# Tuning a minibinder against a SnoaL-like protein from Nocardia

A surface that mixes greasy side chains, polar groups and exposed backbone poses a chemical problem: a binder must cover the nonpolar parts while replacing the hydrogen bonds of any water it displaces. The site studied here, on a SnoaL-like domain-containing protein from Nocardia, offered such a mixture across its helices and loops.

Target sequence: MTEISVRSPRALVEGLFQQLPARDADAFVALLAPDAVFEIPFTIPGLPDRLEGREAIREHLAQRWSGLSGIEVHAVRPEVYETTDPELLLVENEVDMTVPGAGRARVRTSVNVVRVRDGEVVLFRDYMDTARLTRLTQ

Starting minibinder, 68 residues: HLSEAQQRLIIYFMNFGPFFKKVLAEQGIAGEDVDLGEFIKILRKMSEEELEKLIKKFEKELKKKNAQ

All structures and effects on binding described here came from computational prediction, not from laboratory measurement. The starting design could not be placed reliably on the target. A script chose the mutations, and each variant was built from and compared with the current lead, the best design up to that point.

## 1. P18I/L36A

Against the target, the P18I/L36A form was predicted to perform far better than the starting design. The binder now had a defined position. Ile18, in its second helix, lay against the target's helical Ala62, Gln63 and Ser66 and hydrogen-bonded to Gln63 through its backbone. Proline lacks a backbone NH, so replacing it plausibly helped. Ala36, in the binder's third helix, made a backbone-to-backbone hydrogen bond with target Ser69 and touched Ile71. This variant could not separate the two contributions, and both mutations entered the current lead.

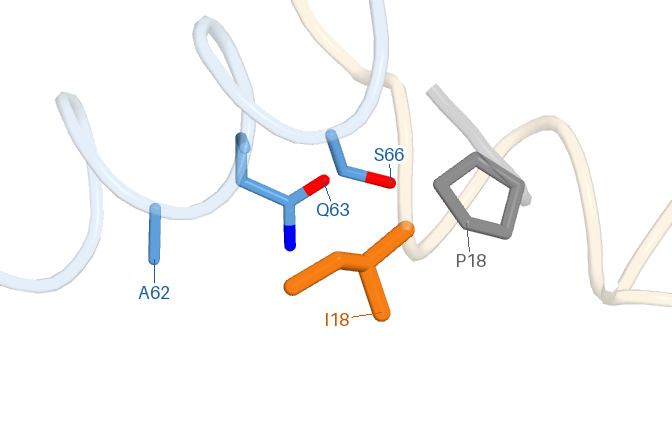
P18I beside target Ala62, Gln63 and Ser66, with the old side chain in gray, the new one in orange and target residues in blue. Only one of the repeated predictions is pictured each time, with dashes for its possible hydrogen bonds; the discussion ignores those that don't recur across predictions.

## 2. F16Y/I40V

The predicted effect of F16Y/I40V on binding was strongly detrimental. The binder's loop residue Phe16 had rested on target Ile44, Gly46 and Leu47. Tyrosine hydrogen-bonded to the backbone of Gly46 and Leu47 but stayed nestled only against Leu47. In the binder's third helix, the shorter Val40 scarcely reached target Thr137, which isoleucine had covered. Lost nonpolar contact at either position may have outweighed the new hydrogen bonds, and the pair was dropped.

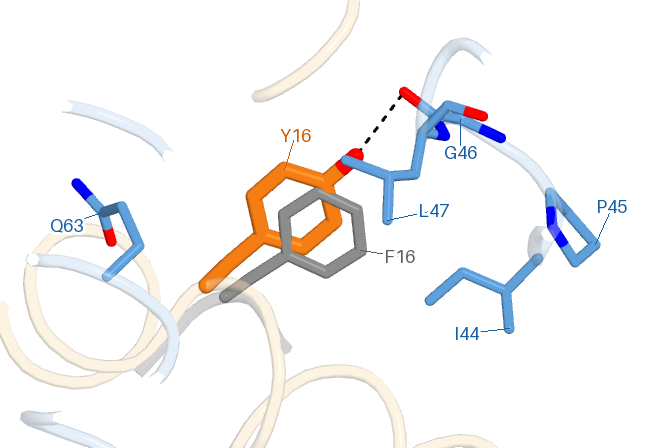
F16Y near target Ile44, Gly46 and Leu47.

## 3. Y12Q

With Y12Q, modelled affinity for the target worsened sharply, and the binder could no longer be placed with confidence. Tyr12, in its first helix, had only grazed target Ile44 and Pro45, too little to explain the result. A largely nonpolar side chain here might instead have supported the binder's own structure. Tyrosine stayed.

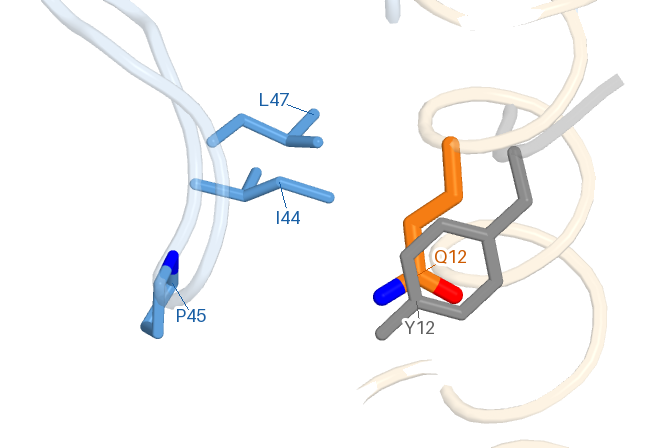
Y12Q near target Ile44, Pro45 and Leu47.

## 4. M14L

The binder with M14L was a much weaker predicted hit than the current lead. Both side chains met target Leu133 from the binder's first helix, but with leucine, binder Gly17 lost a backbone hydrogen bond to target Gln63. Methionine is unbranched and flexible, so a branched replacement may have shifted the neighboring backbone. Met14 was retained.

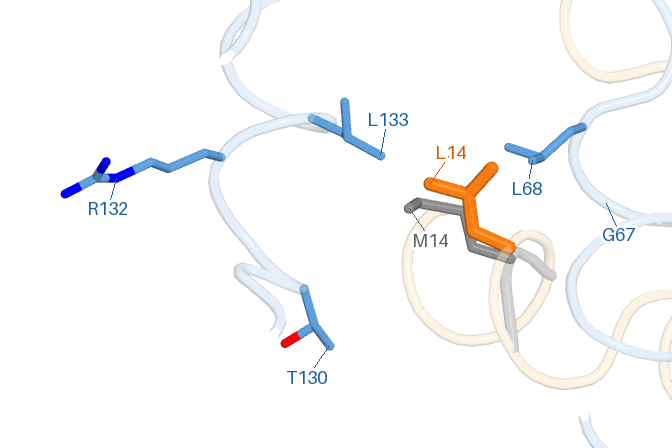
M14L among target Leu68, Thr130 and Leu133.

## 5. A36L

With A36L, affinity for the target was expected to increase. The restored leucine kept alanine's backbone bond to target Ser69 and its contact with Ile71, perhaps filling that space more fully. Binder Met14 also reached target Leu68, although binder Phe16 left Ile44 and binder Arg44 lost a hydrogen bond to Thr137.

This variant became the current lead. It differed from the start only by P18I, which therefore accounted for the earlier gain.

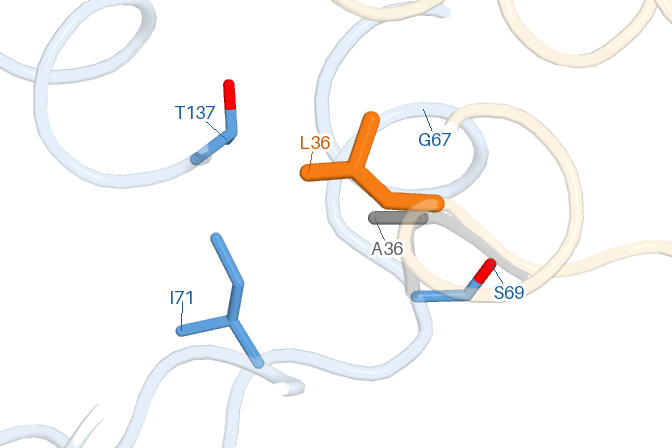
A36L beside target Ser69 and Ile71.

## 6. F13Y/F19L

In predicted binding, the F13Y/F19L variant was essentially unchanged. Tyr13, in the binder's first helix, lay on target Gly67 as phenylalanine had. Position 19, in the second helix, bonded to target Gln63 through its backbone, which leucine could do equally well. The binder's Ile11, Met14 and Lys21 lost their respective contacts with target Thr130, Leu68 and Ser69 at no evident net cost. The pair was not adopted.

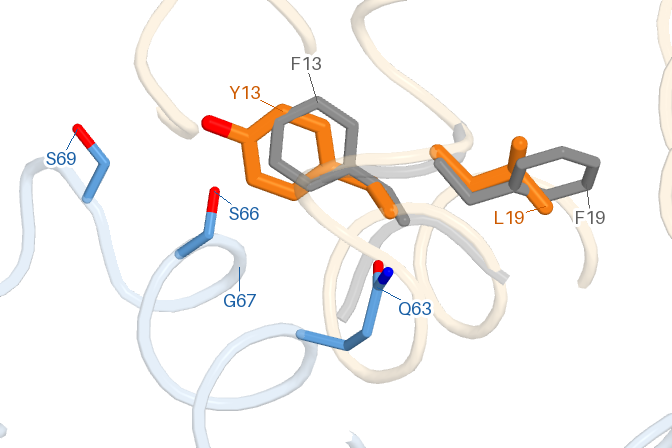
F13Y and F19L near target Gln63, Ser66 and Gly67.

## 7. I11L

The I11L form was predicted to perform on a par with the current lead. Either isomer, in the binder's first helix, leaned on target Thr130, suggesting tolerance for different nonpolar shapes. Binder Tyr12 and Phe16 gained contact with target Ile44, and binder Asn15 with Leu47, without a clear benefit. Ile11 stayed.

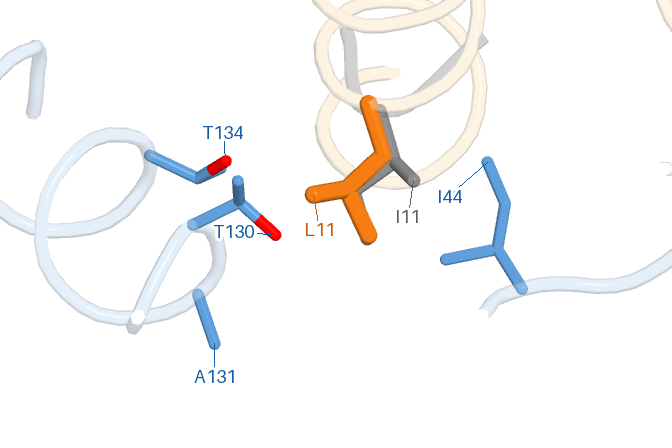
I11L near target Ile44, Thr130 and Thr134.

## 8. I10A/D35Q

The computed effect of I10A/D35Q on binding was detrimental. Ala10, in the binder's first helix, still touched target Thr134. In a binder loop, Asp35 had lain against target Ser69 and Gly70, whereas glutamine met only Gly70. Hydrogen bonds from binder Lys21 and Leu36 to Ser69 also disappeared. A loosened hold on this loop was a plausible cause, though the smaller side chain at 10 could have contributed. Neither mutation was kept.

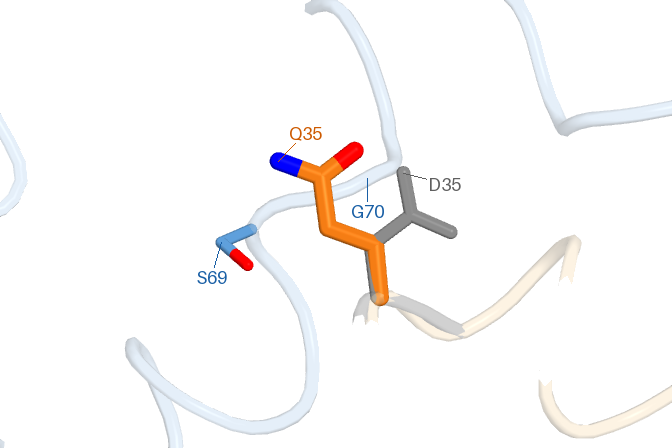
D35Q beside target Ser69 and Gly70.

## 9. H1K/I18P

After H1K/I18P, predicted affinity fell steeply. Lys1, at the binder's tip, brushed target Gln138, where histidine had made no steady contact. Pro18 still touched target Gln63 but gave up Ala62 and Ser66, and the backbone hydrogen bonds from binder Gly17, Ile18 and Phe19 to Gln63 vanished. Proline probably disrupted the start of the second helix, consistent with the benefit of removing it earlier. The variant was discarded.

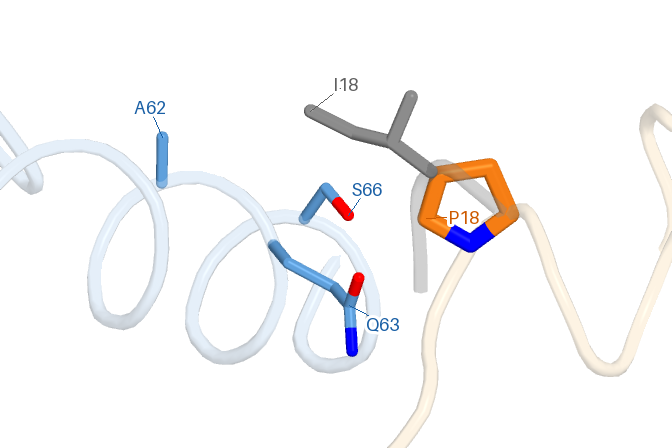
I18P beside target Ala62, Gln63 and Ser66.

## 10. I55K

The binder with I55K was a comparable predicted hit to the current lead. Neither side chain, in the binder's fourth helix, made lasting contact with the target, which probably explained why a charge was tolerated. Binder Tyr12 and Phe16 settled against target Ile44, again without a clear benefit. The mutation was not carried forward.

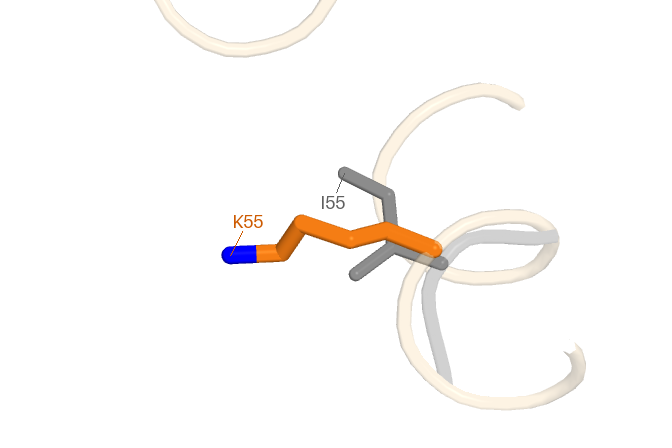
I55K, with no target residue close enough to be drawn.

## 11. L2N/M14E

With L2N/M14E, affinity was expected to decrease greatly. Near the binder's N terminus, Asn2 traded leucine's contact with target Gln138 for a hydrogen bond to Thr137. Glu14 formed a salt bridge with target Arg132 and a hydrogen bond to the backbone of Leu133, but abandoned Leu68. Binder Phe13, Gly17 and Ile18 also lost contacts along the target's Ala62–Gly67 stretch. Placing a charge where methionine had bridged leucines may have cost more than the salt bridge repaid, although L2N could have shared the blame. Both were rejected.

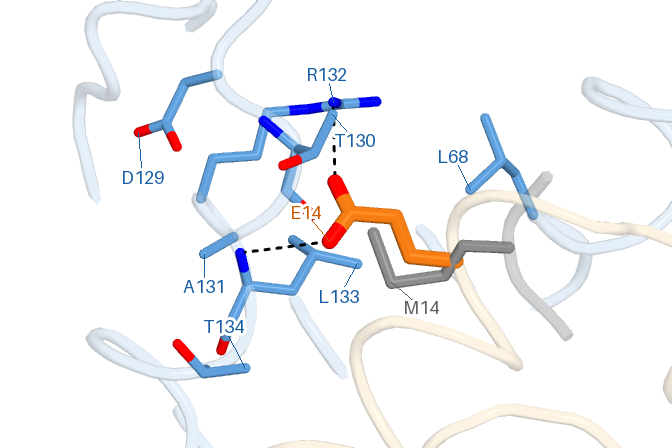
M14E among target Leu68, Arg132 and Leu133.

## 12. Y12Q

In predicted binding, the Y12Q variant was impaired, though less severely than on the earlier lead. Binder Tyr12 had skimmed target Pro45, and glutamine skimmed both Ile44 and Pro45, while binder Phe16 gained contact with Ile44. These contacts again failed to explain the loss, and tyrosine remained.

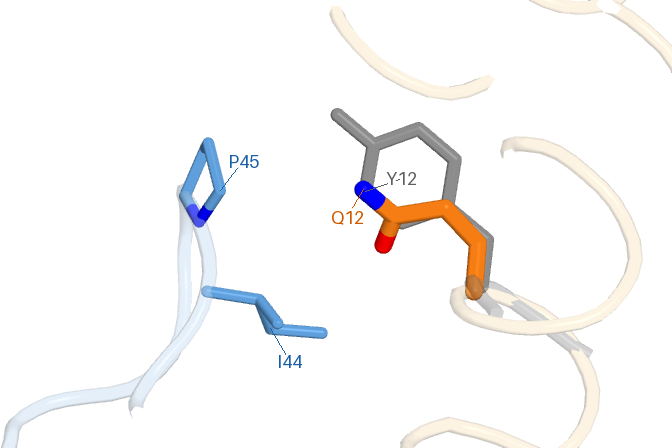
Y12Q near target Ile44 and Pro45.

## 13. F19L/K65Y

The F19L/K65Y form was predicted to perform better than the current lead, and replaced it. Leu19 preserved the binder's backbone bond to target Gln63. In the fourth helix, Lys65 had formed a salt bridge with target Glu59; tyrosine instead hydrogen-bonded to that residue and lay against it. Binder Ile10 lost its hold on target Thr134. Exposed salt bridges often contribute little, so a ring offering both surface contact and a hydroxyl may have served better. Neither mutation was tested alone, however.

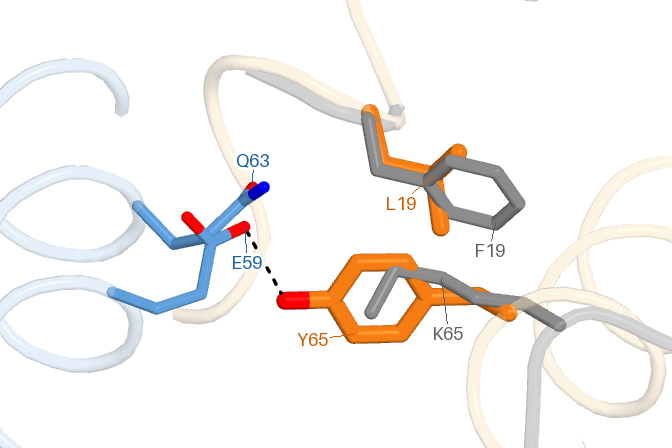
K65Y and F19L beside target Glu59 and Gln63.

## 14. I10T/F16D

The modelled effect of I10T/F16D on binding was severely detrimental, leaving no trustworthy placement on the target. Binder Ile10 had only brushed target Thr134 and Thr137, while Phe16 had rested on Leu47. A carboxylate would be a poor partner for that leucine, but threonine could also have weakened the binder's first helix. The pair was dropped.

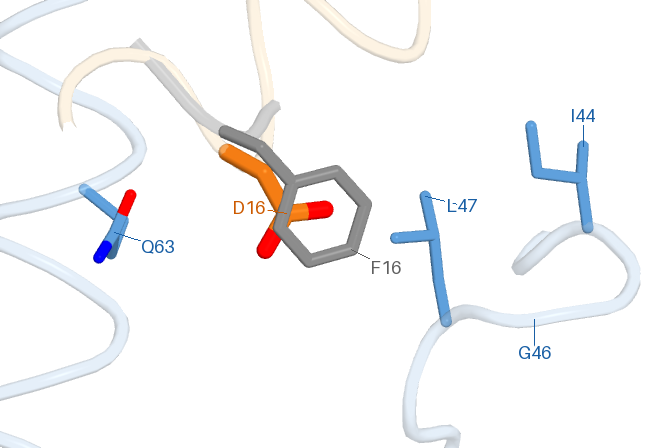
F16D near target Ile44, Gly46 and Leu47.

## 15. V34A/L62A

With V34A/L62A, computed affinity worsened greatly. The binder's loop residue Val34 had grazed target Ser69, and Leu62, in the fourth helix, had covered Gly46. Neither alanine held a steady target contact. Binder Ile11 also left target Thr134, and binder Lys21 and Asp35 left Ser69. Trimming these side chains may have removed both interface surface and internal support, and neither mutation was retained.

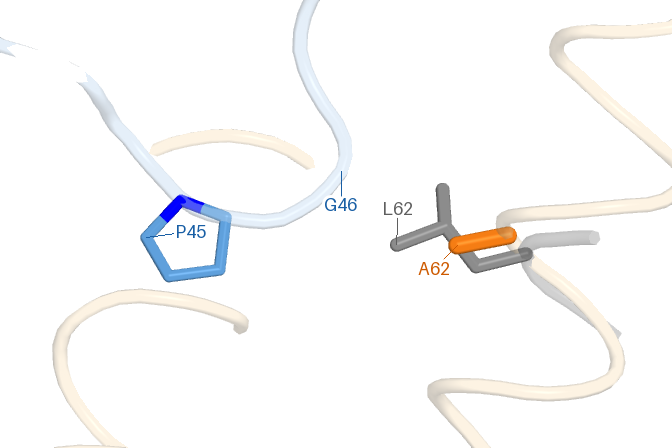
L62A near target Pro45 and Gly46.

## 16. M14I/L62W

The binder with M14I/L62W was a far weaker predicted hit than the current lead. Binder Ile14 still met target Leu68 and Leu133, and Trp62 added a hydrogen bond to the backbone of target Gly46 while staying against it. Yet binder Ile11 pulled away from target Ile44 and Thr134, and binder Asp35 from Ser69. Branching at 14, bulk at 62, or both may have distorted the fit. The variant was set aside.

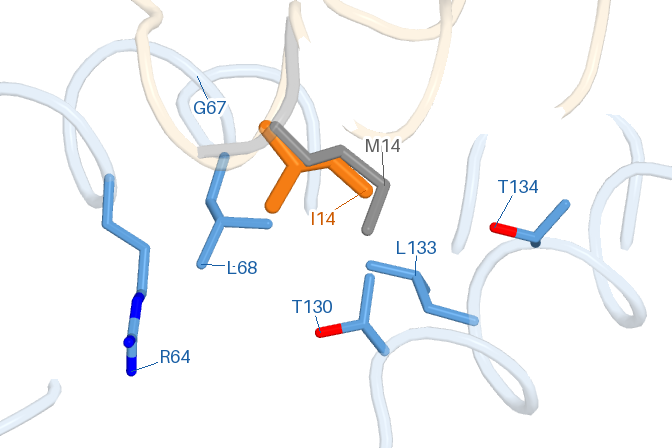
M14I among target Leu68, Thr130 and Leu133.

## 17. H1N

With H1N, affinity was expected to stay about the same. The binder's terminal histidine had only glanced off target Gln138, and asparagine made no persistent contact, so little appeared to be at stake. His1 stayed.

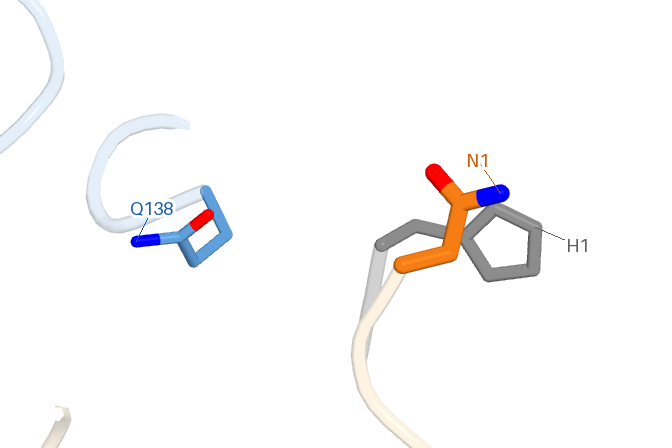
H1N near target Gln138.

## 18. Y12M/I40L

In predicted binding, the Y12M/I40L variant was about level with the current lead. Binder Met12 gave up tyrosine's faint contact with target Ile44 and Pro45, while Leu40 covered target Thr137 as isoleucine had. Hydrogen bonds appeared from the backbone of binder Ile18 to target Ser66, and from binder Arg44 to the backbone of Thr137. Preserving nonpolar bulk at both positions may have sufficed. The pair was not adopted.

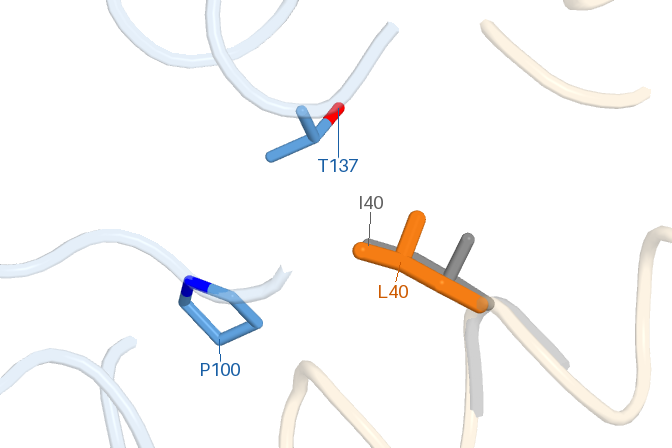
I40L near target Pro100 and Thr137.

## What this target wanted from a binder

The best design was variant 13, carrying P18I/F19L/K65Y. It had a confidently modelled interface and was predicted to bind far better than the start.

Final sequence: HLSEAQQRLIIYFMNFGILFKKVLAEQGIAGEDVDLGEFIKILRKMSEEELEKLIKKFEKELKKYNAQ

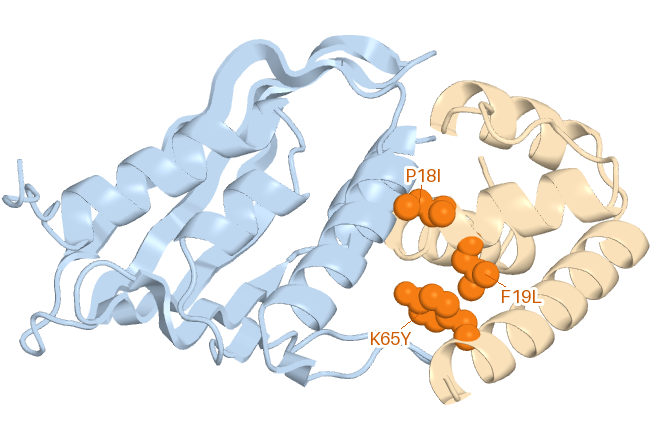
The whole final complex, with the target in pale blue, the binder in pale orange and side chains that differ from the start as orange spheres.

Above all, the predictions favored binder positions 17–19 presenting their backbone to target Gln63, with isoleucine rather than proline at 18 lying against Ala62 and Ser66. Binder Lys21 added hydrogen bonds to target Ser66 and Ser69, while Asp35 and Leu36 held the Ser69–Ile71 loop, with leucine preferred over alanine at 36.

Around these hydrogen bonds, the predictions favored well-fitted nonpolar side chains: flexible methionine at 14 against target Leu68 and Leu133, an aromatic ring at 13 over Gly67, and isoleucine or leucine at 11 and 40 against the Thr130–Thr137 helix. Less certainly, because the evidence came from paired mutations, they favored phenylalanine at 16 on target Leu47, leucine at 62 on Gly46, and tyrosine at 65 on Glu59. Binder positions 1 and 55 appeared tolerant.

The predictions argued against proline at 18, branching or charge at 14, glutamine at 12 and, more tentatively, polar groups at 16 or shortened side chains at 34, 40 and 62. A new hydrogen bond or salt bridge was no guarantee of stronger predicted binding when the surrounding fit suffered.